# Nanobody variants against a ribonuclease P protein

The target is the protein component of ribonuclease P from Atribacterota, or possibly one domain of it. Ribonuclease P is the enzyme that trims the 5′ leader from precursor tRNA.

Target sequence: MMETLTRERDFARIFEEGKRIGIGPLRLFFYRREMGPVRVCFVGRSKKAVCRNRIRRRLREAFRVHYYPIWKDQPFDLVFVGDEGIASVEFPLLVRWMGELLGRVEQDG

Starting nanobody sequence: QLQLVESGGGLVQAGGSMRLSCAASRNVTNIIVGWHRQAPGKQRELVAKIMGGWLSYADSVKGRFTISRDNTKNTVYLQMNSLKVEDTAVYYCAARKAGNRDAYWGQGTQVTVSS

Co-folded model of the target and the binder:
Amino acid sequence: MMETLTRERDFARIFEEGKRIGIGPLRLFFYRREMGPVRVCFVGRSKKAVCRNRIRRRLREAFRVHYYPIWKDQPFDLVFVGDEGIASVEFPLLVRWMGELLGRVEQDG
Amino acid sequence: QLQLVESGGGLVQAGGSMRLSCAASRNVTNIIVGWHRQAPGKQRELVAKIMGGWLSYADSVKGRFTISRDNTKNTVYLQMNSLKVEDTAVYYCAARKAGNRDAYWGQGTQVTVSS
Repeated sequence: MMETLTRERDFARIFEEGKRIGIGPLRLFFYRREMGPVRVCFVGRSKKAVCRNRIRRRLREAFRVHYYPIWKDQPFDLVFVGDEGIASVEFPLLVRWMGELLGRVEQDG
Repeated sequence: QLQLVESGGGLVQAGGSMRLSCAASRNVTNIIVGWHRQAPGKQRELVAKIMGGWLSYADSVKGRFTISRDNTKNTVYLQMNSLKVEDTAVYYCAARKAGNRDAYWGQGTQVTVSS
């Protein structure tokens, strides 16, 4: 199962020392650790809780199905943040946006 | 370990089509697979890459080439349409895990496009 970021200290490190990239309504904050499995967090940005939860679920499903098998053993902390457009965008496009961001992480090293 | 065998190359006239196959000895859904090519006297270049649900193409082949994967056959394909003489090269399939710089390479398959 995917390991989830939960500690406030880990989020602070990612946001203060990590890198930020984006495409459309999707942003990715990431930090490379020395070792260990990938750790992820999915954030939905909306005034409505139902929308935040839908964004979170769509982000989680896109990563779990399409990218987690490839990334599971990589020492990265990843925070995906989606704006309201993520709740309604066509799922194949969401998957593409996520892949483009992860491709930039992979190339950046 | 992971072994890769390319096939499908040969002689084709300009404007024609060809499909290359990269057969893997094991599951390819958990790895990054790319097609590279090397023309005589030139450096090897990345042509197309598949990473999970994400596909990437070199500008020189966008709209003409399509990379795809058949997980039931552990095979990655490169469909090449509207072929040009400058596409003539040895095409190599390469595979690696994300974040790992070591790649497994196939032996290559020759594609020759005649005018």

The site is mostly helical. It takes in target residues from His66 to Trp71 and from Val95 to Gln107, along with Gln74 in a loop and Arg32 and Phe76 in strands. Numbering is sequential along each chain and follows no antibody scheme.

All structures and outcomes here are computed rather than measured, with each effect inferred by comparing how modelled interfaces score. Each variant is built on and judged against the template, meaning the best design up to that point.

## 1. N30V+A98H

What happens with valine at binder position 30, in CDR1, and histidine at 98, in CDR3?

Prediction: N30V+A98H underperforms the starting design in silico and is set aside. In the template, binder Asn30 rests on target Pro69, while Ala98 lies against target Trp71 and Gln74 and makes a backbone hydrogen bond to the latter. The variant cannot be placed reliably on the target, and neither substitution can be blamed alone.

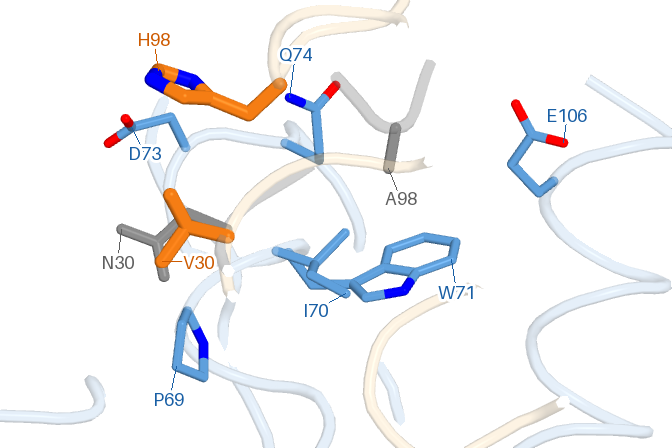
N30V+A98H laid onto the template's pose near target Pro69, Trp71 and Gln74, with old side chains gray, new ones orange and target residues blue. These views use one predicted model apiece and draw its polar contacts as dashes; the description keeps to bonds found in a majority of the models.

## 2. I31F

How does an aromatic ring fare at binder position 31, in CDR1?

Prediction: I31F is superior by the score and becomes the template. Isoleucine and phenylalanine both only graze target Ile70, so the contacts do not explain the gain.

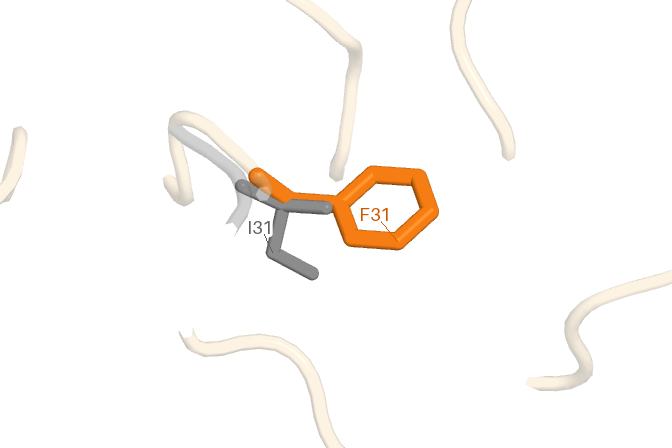
I31F, with no target residue close enough to be drawn.

## 3. N30G+G52T

What if binder Asn30 becomes glycine while Gly52, in CDR2, becomes threonine?

Prediction: N30G+G52T is expected to hurt badly, and the template stays. No dependable pose emerges. Glycine removes the side chain that meets target Pro69, and threonine adds bulk where Gly52 skims target His66, Tyr67 and Ile70. Lost packing, crowding or both could be responsible.

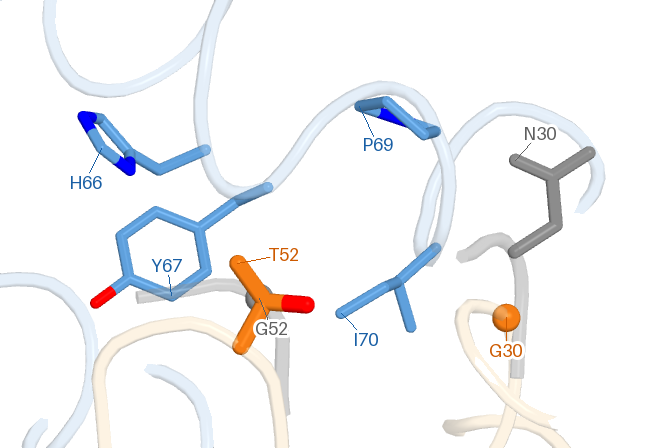
N30G+G52T beside target His66, Tyr67, Pro69 and Ile70.

## 4. W54Y

What does exchanging tryptophan for tyrosine do at binder position 54, in CDR2?

Prediction: W54Y scores about level with the template, which keeps Trp54. Tryptophan covers target Tyr67, Gly99, Glu100 and Gly103, and tyrosine reaches all but Gly103. Glycines leave a helix face open to a flat ring, and either ring seems to serve here.

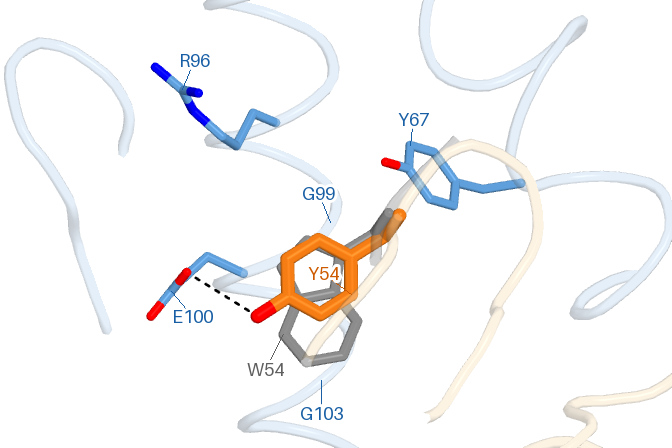
W54Y with target Tyr67, Gly99, Glu100 and Gly103.

## 5. M51W+G53F

How does CDR2 respond to aromatic side chains at positions 51 and 53?

Prediction: M51W+G53F is far inferior by the score and is dropped. Binder Met51 nestles among target Ile70, Trp71, Gly99 and Leu102, while Gly53 lightly brushes target His66, Tyr67 and Val95. With both rings added, the pose becomes uncertain. Tryptophan may be too bulky for methionine's place, though the pair does not isolate that effect.

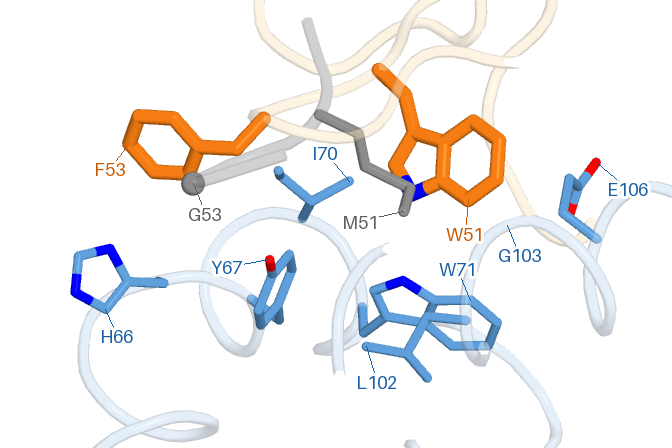
M51W+G53F among target His66, Tyr67, Ile70, Trp71 and Leu102.

## 6. K49E

What follows from reversing the charge at binder position 49, in CDR2?

Prediction: K49E is predicted to impair binding severely, so Lys49 stays. The lysine makes only marginal contact with target Gln107, yet the glutamate variant has no trustworthy pose. Repulsion from nearby target Glu106 is a plausible cause, since charges interact without touching.

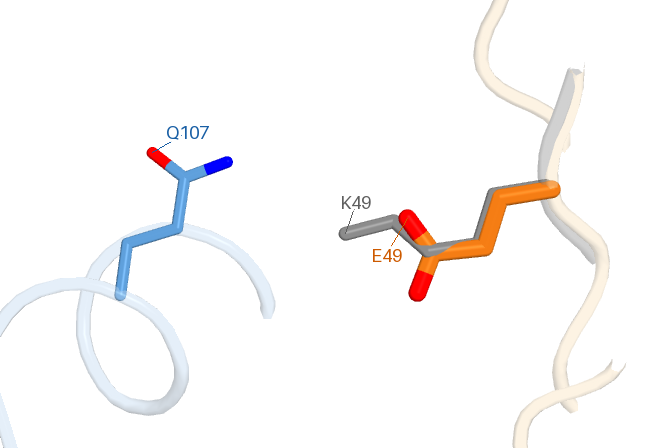
K49E laid onto the template's pose, next to target Gln107.

## 7. N100R

Does arginine at binder position 100, in CDR3, make a difference?

Prediction: N100R is roughly neutral in silico and is not adopted. Binder Asn100 just reaches target Gln74, and arginine finds no lasting partner, so little appears to be lost or gained.

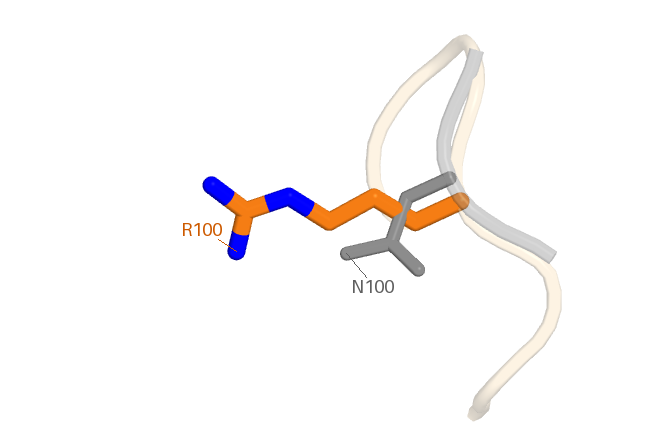
N100R, with no target residue near enough to appear.

## 8. N30T+R96N

What comes of pairing threonine at binder position 30 with asparagine at 96, in CDR3?

Prediction: N30T+R96N outperforms the template in silico, and both substitutions carry forward. Thr30 keeps the contact with target Pro69, while Asn96 replaces arginine's salt bridge to target Glu106 with a hydrogen bond. Elsewhere, binder Met51 gains packing against target Tyr67, and Ala98 loses its backbone bond to target Gln74. This variant alone cannot apportion the credit.

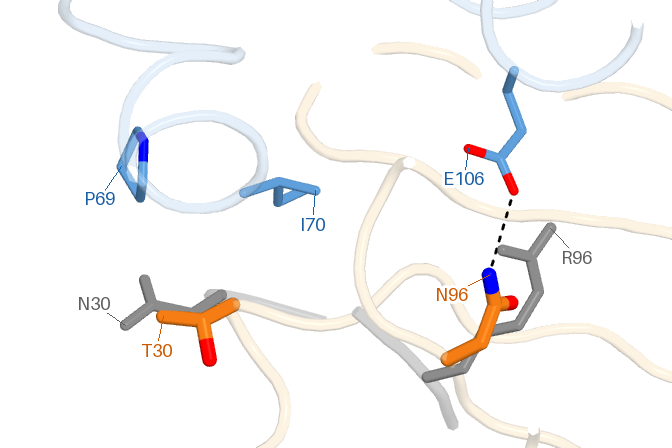
N30T+R96N with target Pro69, Ile70 and Glu106.

## 9. T30N

What if binder position 30 returns to asparagine while Asn96 remains?

Prediction: T30N is inferior by the score, so Thr30 is retained. Both residues lie against target Pro69, and binder Ile32 even gains a contact with target Ile70, so the contacts offer no clear reason. The comparison does isolate a preference for threonine, whose methyl group may better suit the nonpolar proline ring.

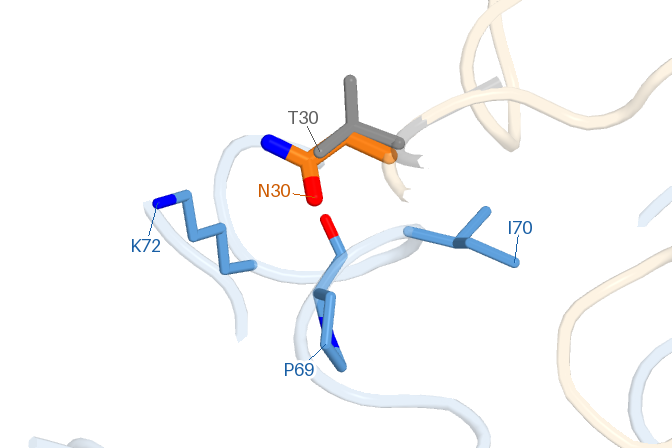
T30N near target Pro69, Ile70 and Lys72.

## 10. G52M+W54N

How do methionine at 52 and asparagine at 54 fare together in CDR2?

Prediction: G52M+W54N underperforms by a wide margin in silico and is discarded. The modelled complex is unreliable. Asparagine removes the ring spanning target Tyr67, Gly99, Glu100 and Gly103, and methionine may not fit where Gly52 passes target His66 and Ile70. Their effects cannot be separated here.

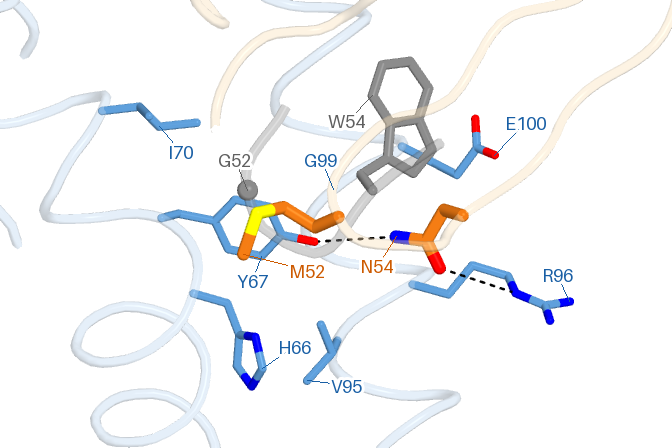
G52M+W54N with target His66, Tyr67, Ile70, Gly99 and Glu100.

## 11. A98P

What does proline do at binder position 98?

Prediction: A98P is predicted to improve binding and joins the template. Ala98 at this stage packs against target Ile70 and Trp71, and proline extends that contact to Gln74. Its ring offers more nonpolar surface and restricts the backbone, which may hold CDR3 in a suitable shape.

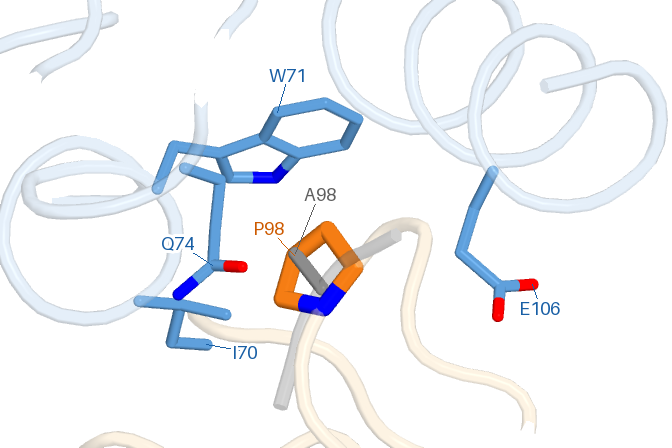
A98P beside target Ile70, Trp71, Gln74 and Glu106.

## 12. G53M

What is the effect of a long, flexible side chain at binder position 53?

Prediction: G53M leaves the score essentially unchanged, and Gly53 stays. Methionine turns glancing contacts with target His66 and Val95 into real packing, but binder Trp54 loses touch with target Tyr67. The gain and loss may cancel.

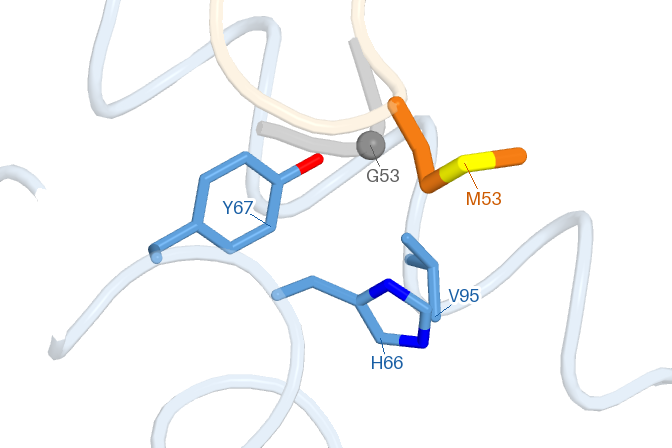
G53M with target His66, Tyr67 and Val95.

## 13. P98T

How does threonine compare with proline at binder position 98?

Prediction: P98T is expected to hurt greatly, so Pro98 remains. Threonine preserves packing against target Trp71 and Gln74 and the backbone bond to Gln74. It trades packing on target Ile70 for a hydrogen bond to that residue's backbone, and also reaches Glu106. These contacts do not account for the drop, which may reflect the loss of proline's rigidity.

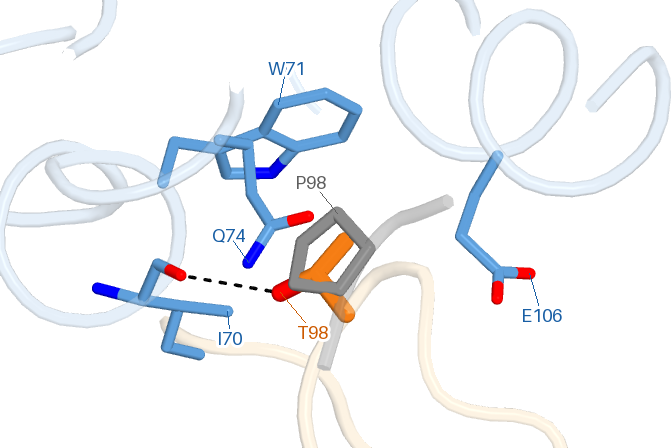
P98T among target Ile70, Trp71, Gln74 and Glu106.

## 14. W54T

What happens when binder Trp54 becomes a small, polar threonine?

Prediction: By the score, W54T is far inferior, and the template is unchanged. Trp54 lies across target Tyr67, Gly99, Glu100 and Gly103, here also hydrogen bonding to Glu100. Threonine yields no convincing pose. Given that tyrosine is tolerated, the position probably needs a broad aromatic surface.

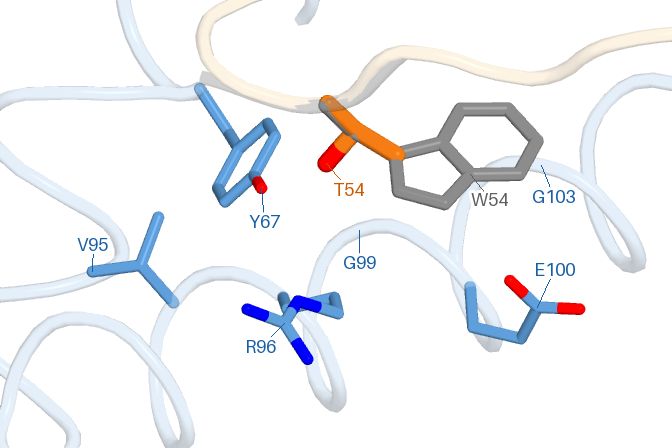
W54T laid onto the template's pose, with target Tyr67, Gly99, Glu100 and Gly103.

## 15. T30M+W54F

What about methionine at binder position 30 with phenylalanine at 54?

Prediction: T30M+W54F is predicted to impair binding and is not kept. Met30 only skims target Pro69 and Ile70, whereas Thr30 sits against Pro69. Phe54 still covers target Tyr67, Gly99 and Glu100 but lacks the Gly103 contact and the hydrogen bond to Glu100. Either substitution could contribute.

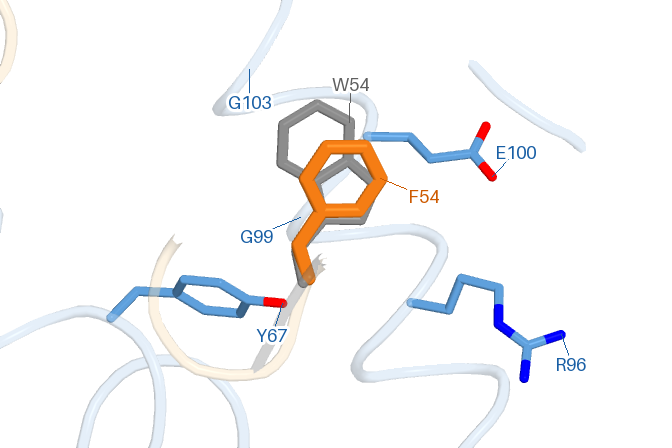
The W54F substitution with target Tyr67, Gly99, Glu100 and Gly103.

## 16. N96K

How does lysine fare at binder position 96?

Prediction: N96K is expected to help and enters the template. The hydrogen bond to target Glu106 becomes a salt bridge, and target Gln74 gains hydrogen bonds with the binder's Pro98 backbone and Asn100. Arginine also forms the salt bridge in the starting design, so the benefit may involve how CDR3 settles as well as charge.

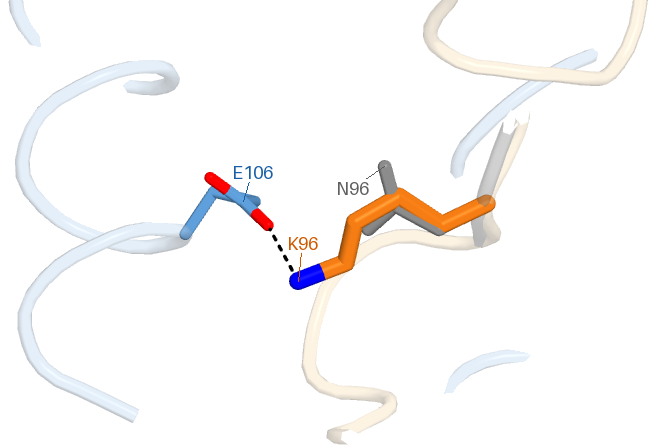
N96K with target Glu106.

## 17. M51F

What if binder Met51 becomes phenylalanine, another hydrophobic residue?

Prediction: M51F underperforms heavily in silico, so methionine stays. The ring keeps contact with target Tyr67, Ile70 and Leu102 and adds Gly103, but gives up Trp71 and Gly99. Binder Trp54 also loses target Tyr67, and the bonds from Pro98 and Asn100 to target Gln74 disappear. A rigid ring seems to disturb a fit that flexible methionine allows.

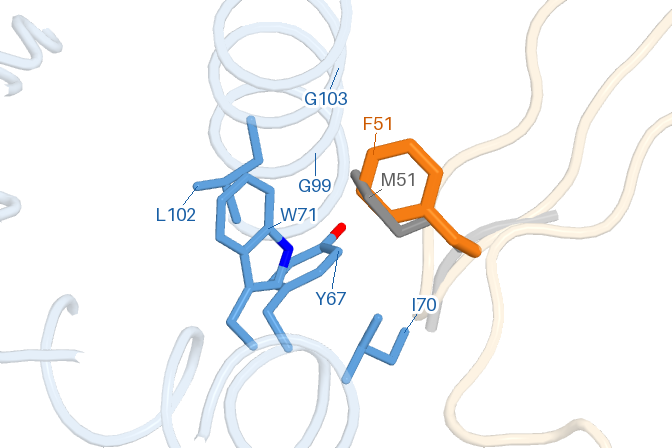
M51F among target Tyr67, Ile70, Trp71, Gly99, Leu102 and Gly103.

## 18. P98A

With Lys96 in place, what does returning binder position 98 to alanine do?

Prediction: P98A is predicted to impair binding sharply, and proline is retained. Alanine still meets target Ile70 and Trp71 and keeps the backbone bond to Gln74. However, it no longer packs against Gln74, and binder Asn100 loses its hydrogen bond there. This fits the idea that proline both fills the site and organizes the loop.

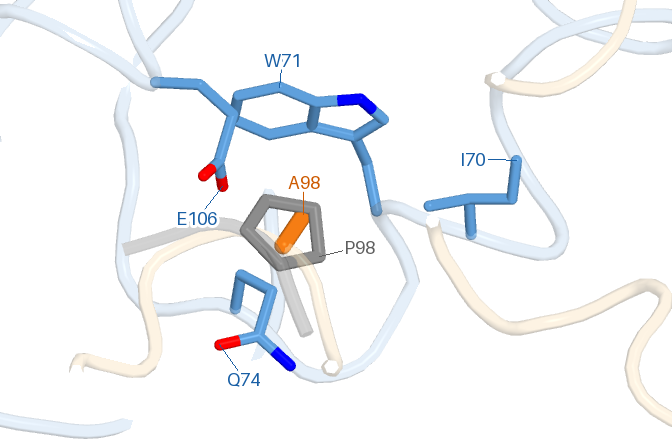
P98A beside target Ile70, Trp71, Gln74 and Glu106.

## Which design ranks highest?

Variant 16 is the overall best. It carries N30T+I31F+R96K+A98P relative to the starting design, far outperforms that design in silico, and has a confidently predicted interface.

Final nanobody sequence: QLQLVESGGGLVQAGGSMRLSCAASRNVTTFIVGWHRQAPGKQRELVAKIMGGWLSYADSVKGRFTISRDNTKNTVYLQMNSLKVEDTAVYYCAAKKPGNRDAYWGQGTQVTVSS

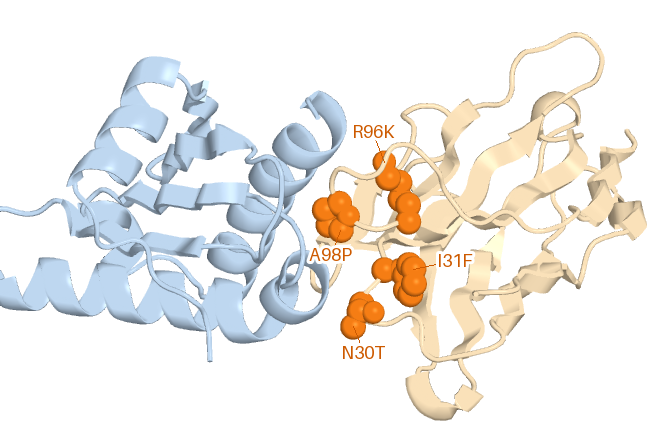
The whole final complex, with the target pale blue, the binder pale orange and the side chains of N30T+I31F+R96K+A98P as orange spheres.

## What does this target want from a binder?

Against the target's helices, the predictions favor a flexible hydrophobic side chain beside a flat aromatic one. Binder Met51 fits among target Tyr67, Ile70, Trp71, Gly99 and Leu102, while binder Trp54 covers the face around target Gly99 and Gly103. Tyrosine does about as well at 54.

Near target Glu106, they favor positive charge, with binder Lys49 and Lys96 both forming salt bridges in the final model and Ile32 packing alongside. In CDR3 they favor proline at 98, set against target Ile70, Trp71 and Gln74. Binder Asn100 also hydrogen bonds to Gln74, and the backbone of binder Gly99 bonds to target Arg32. In CDR1, threonine is preferred at 30, against target Pro69, and phenylalanine at 31, for reasons the contacts leave open.

The predictions disfavor glutamate at binder position 49, phenylalanine at 51, a small polar residue at 54, and alanine or threonine in place of Pro98. Keeping binder Gly52 also looks prudent, although its replacements appear only alongside other substitutions.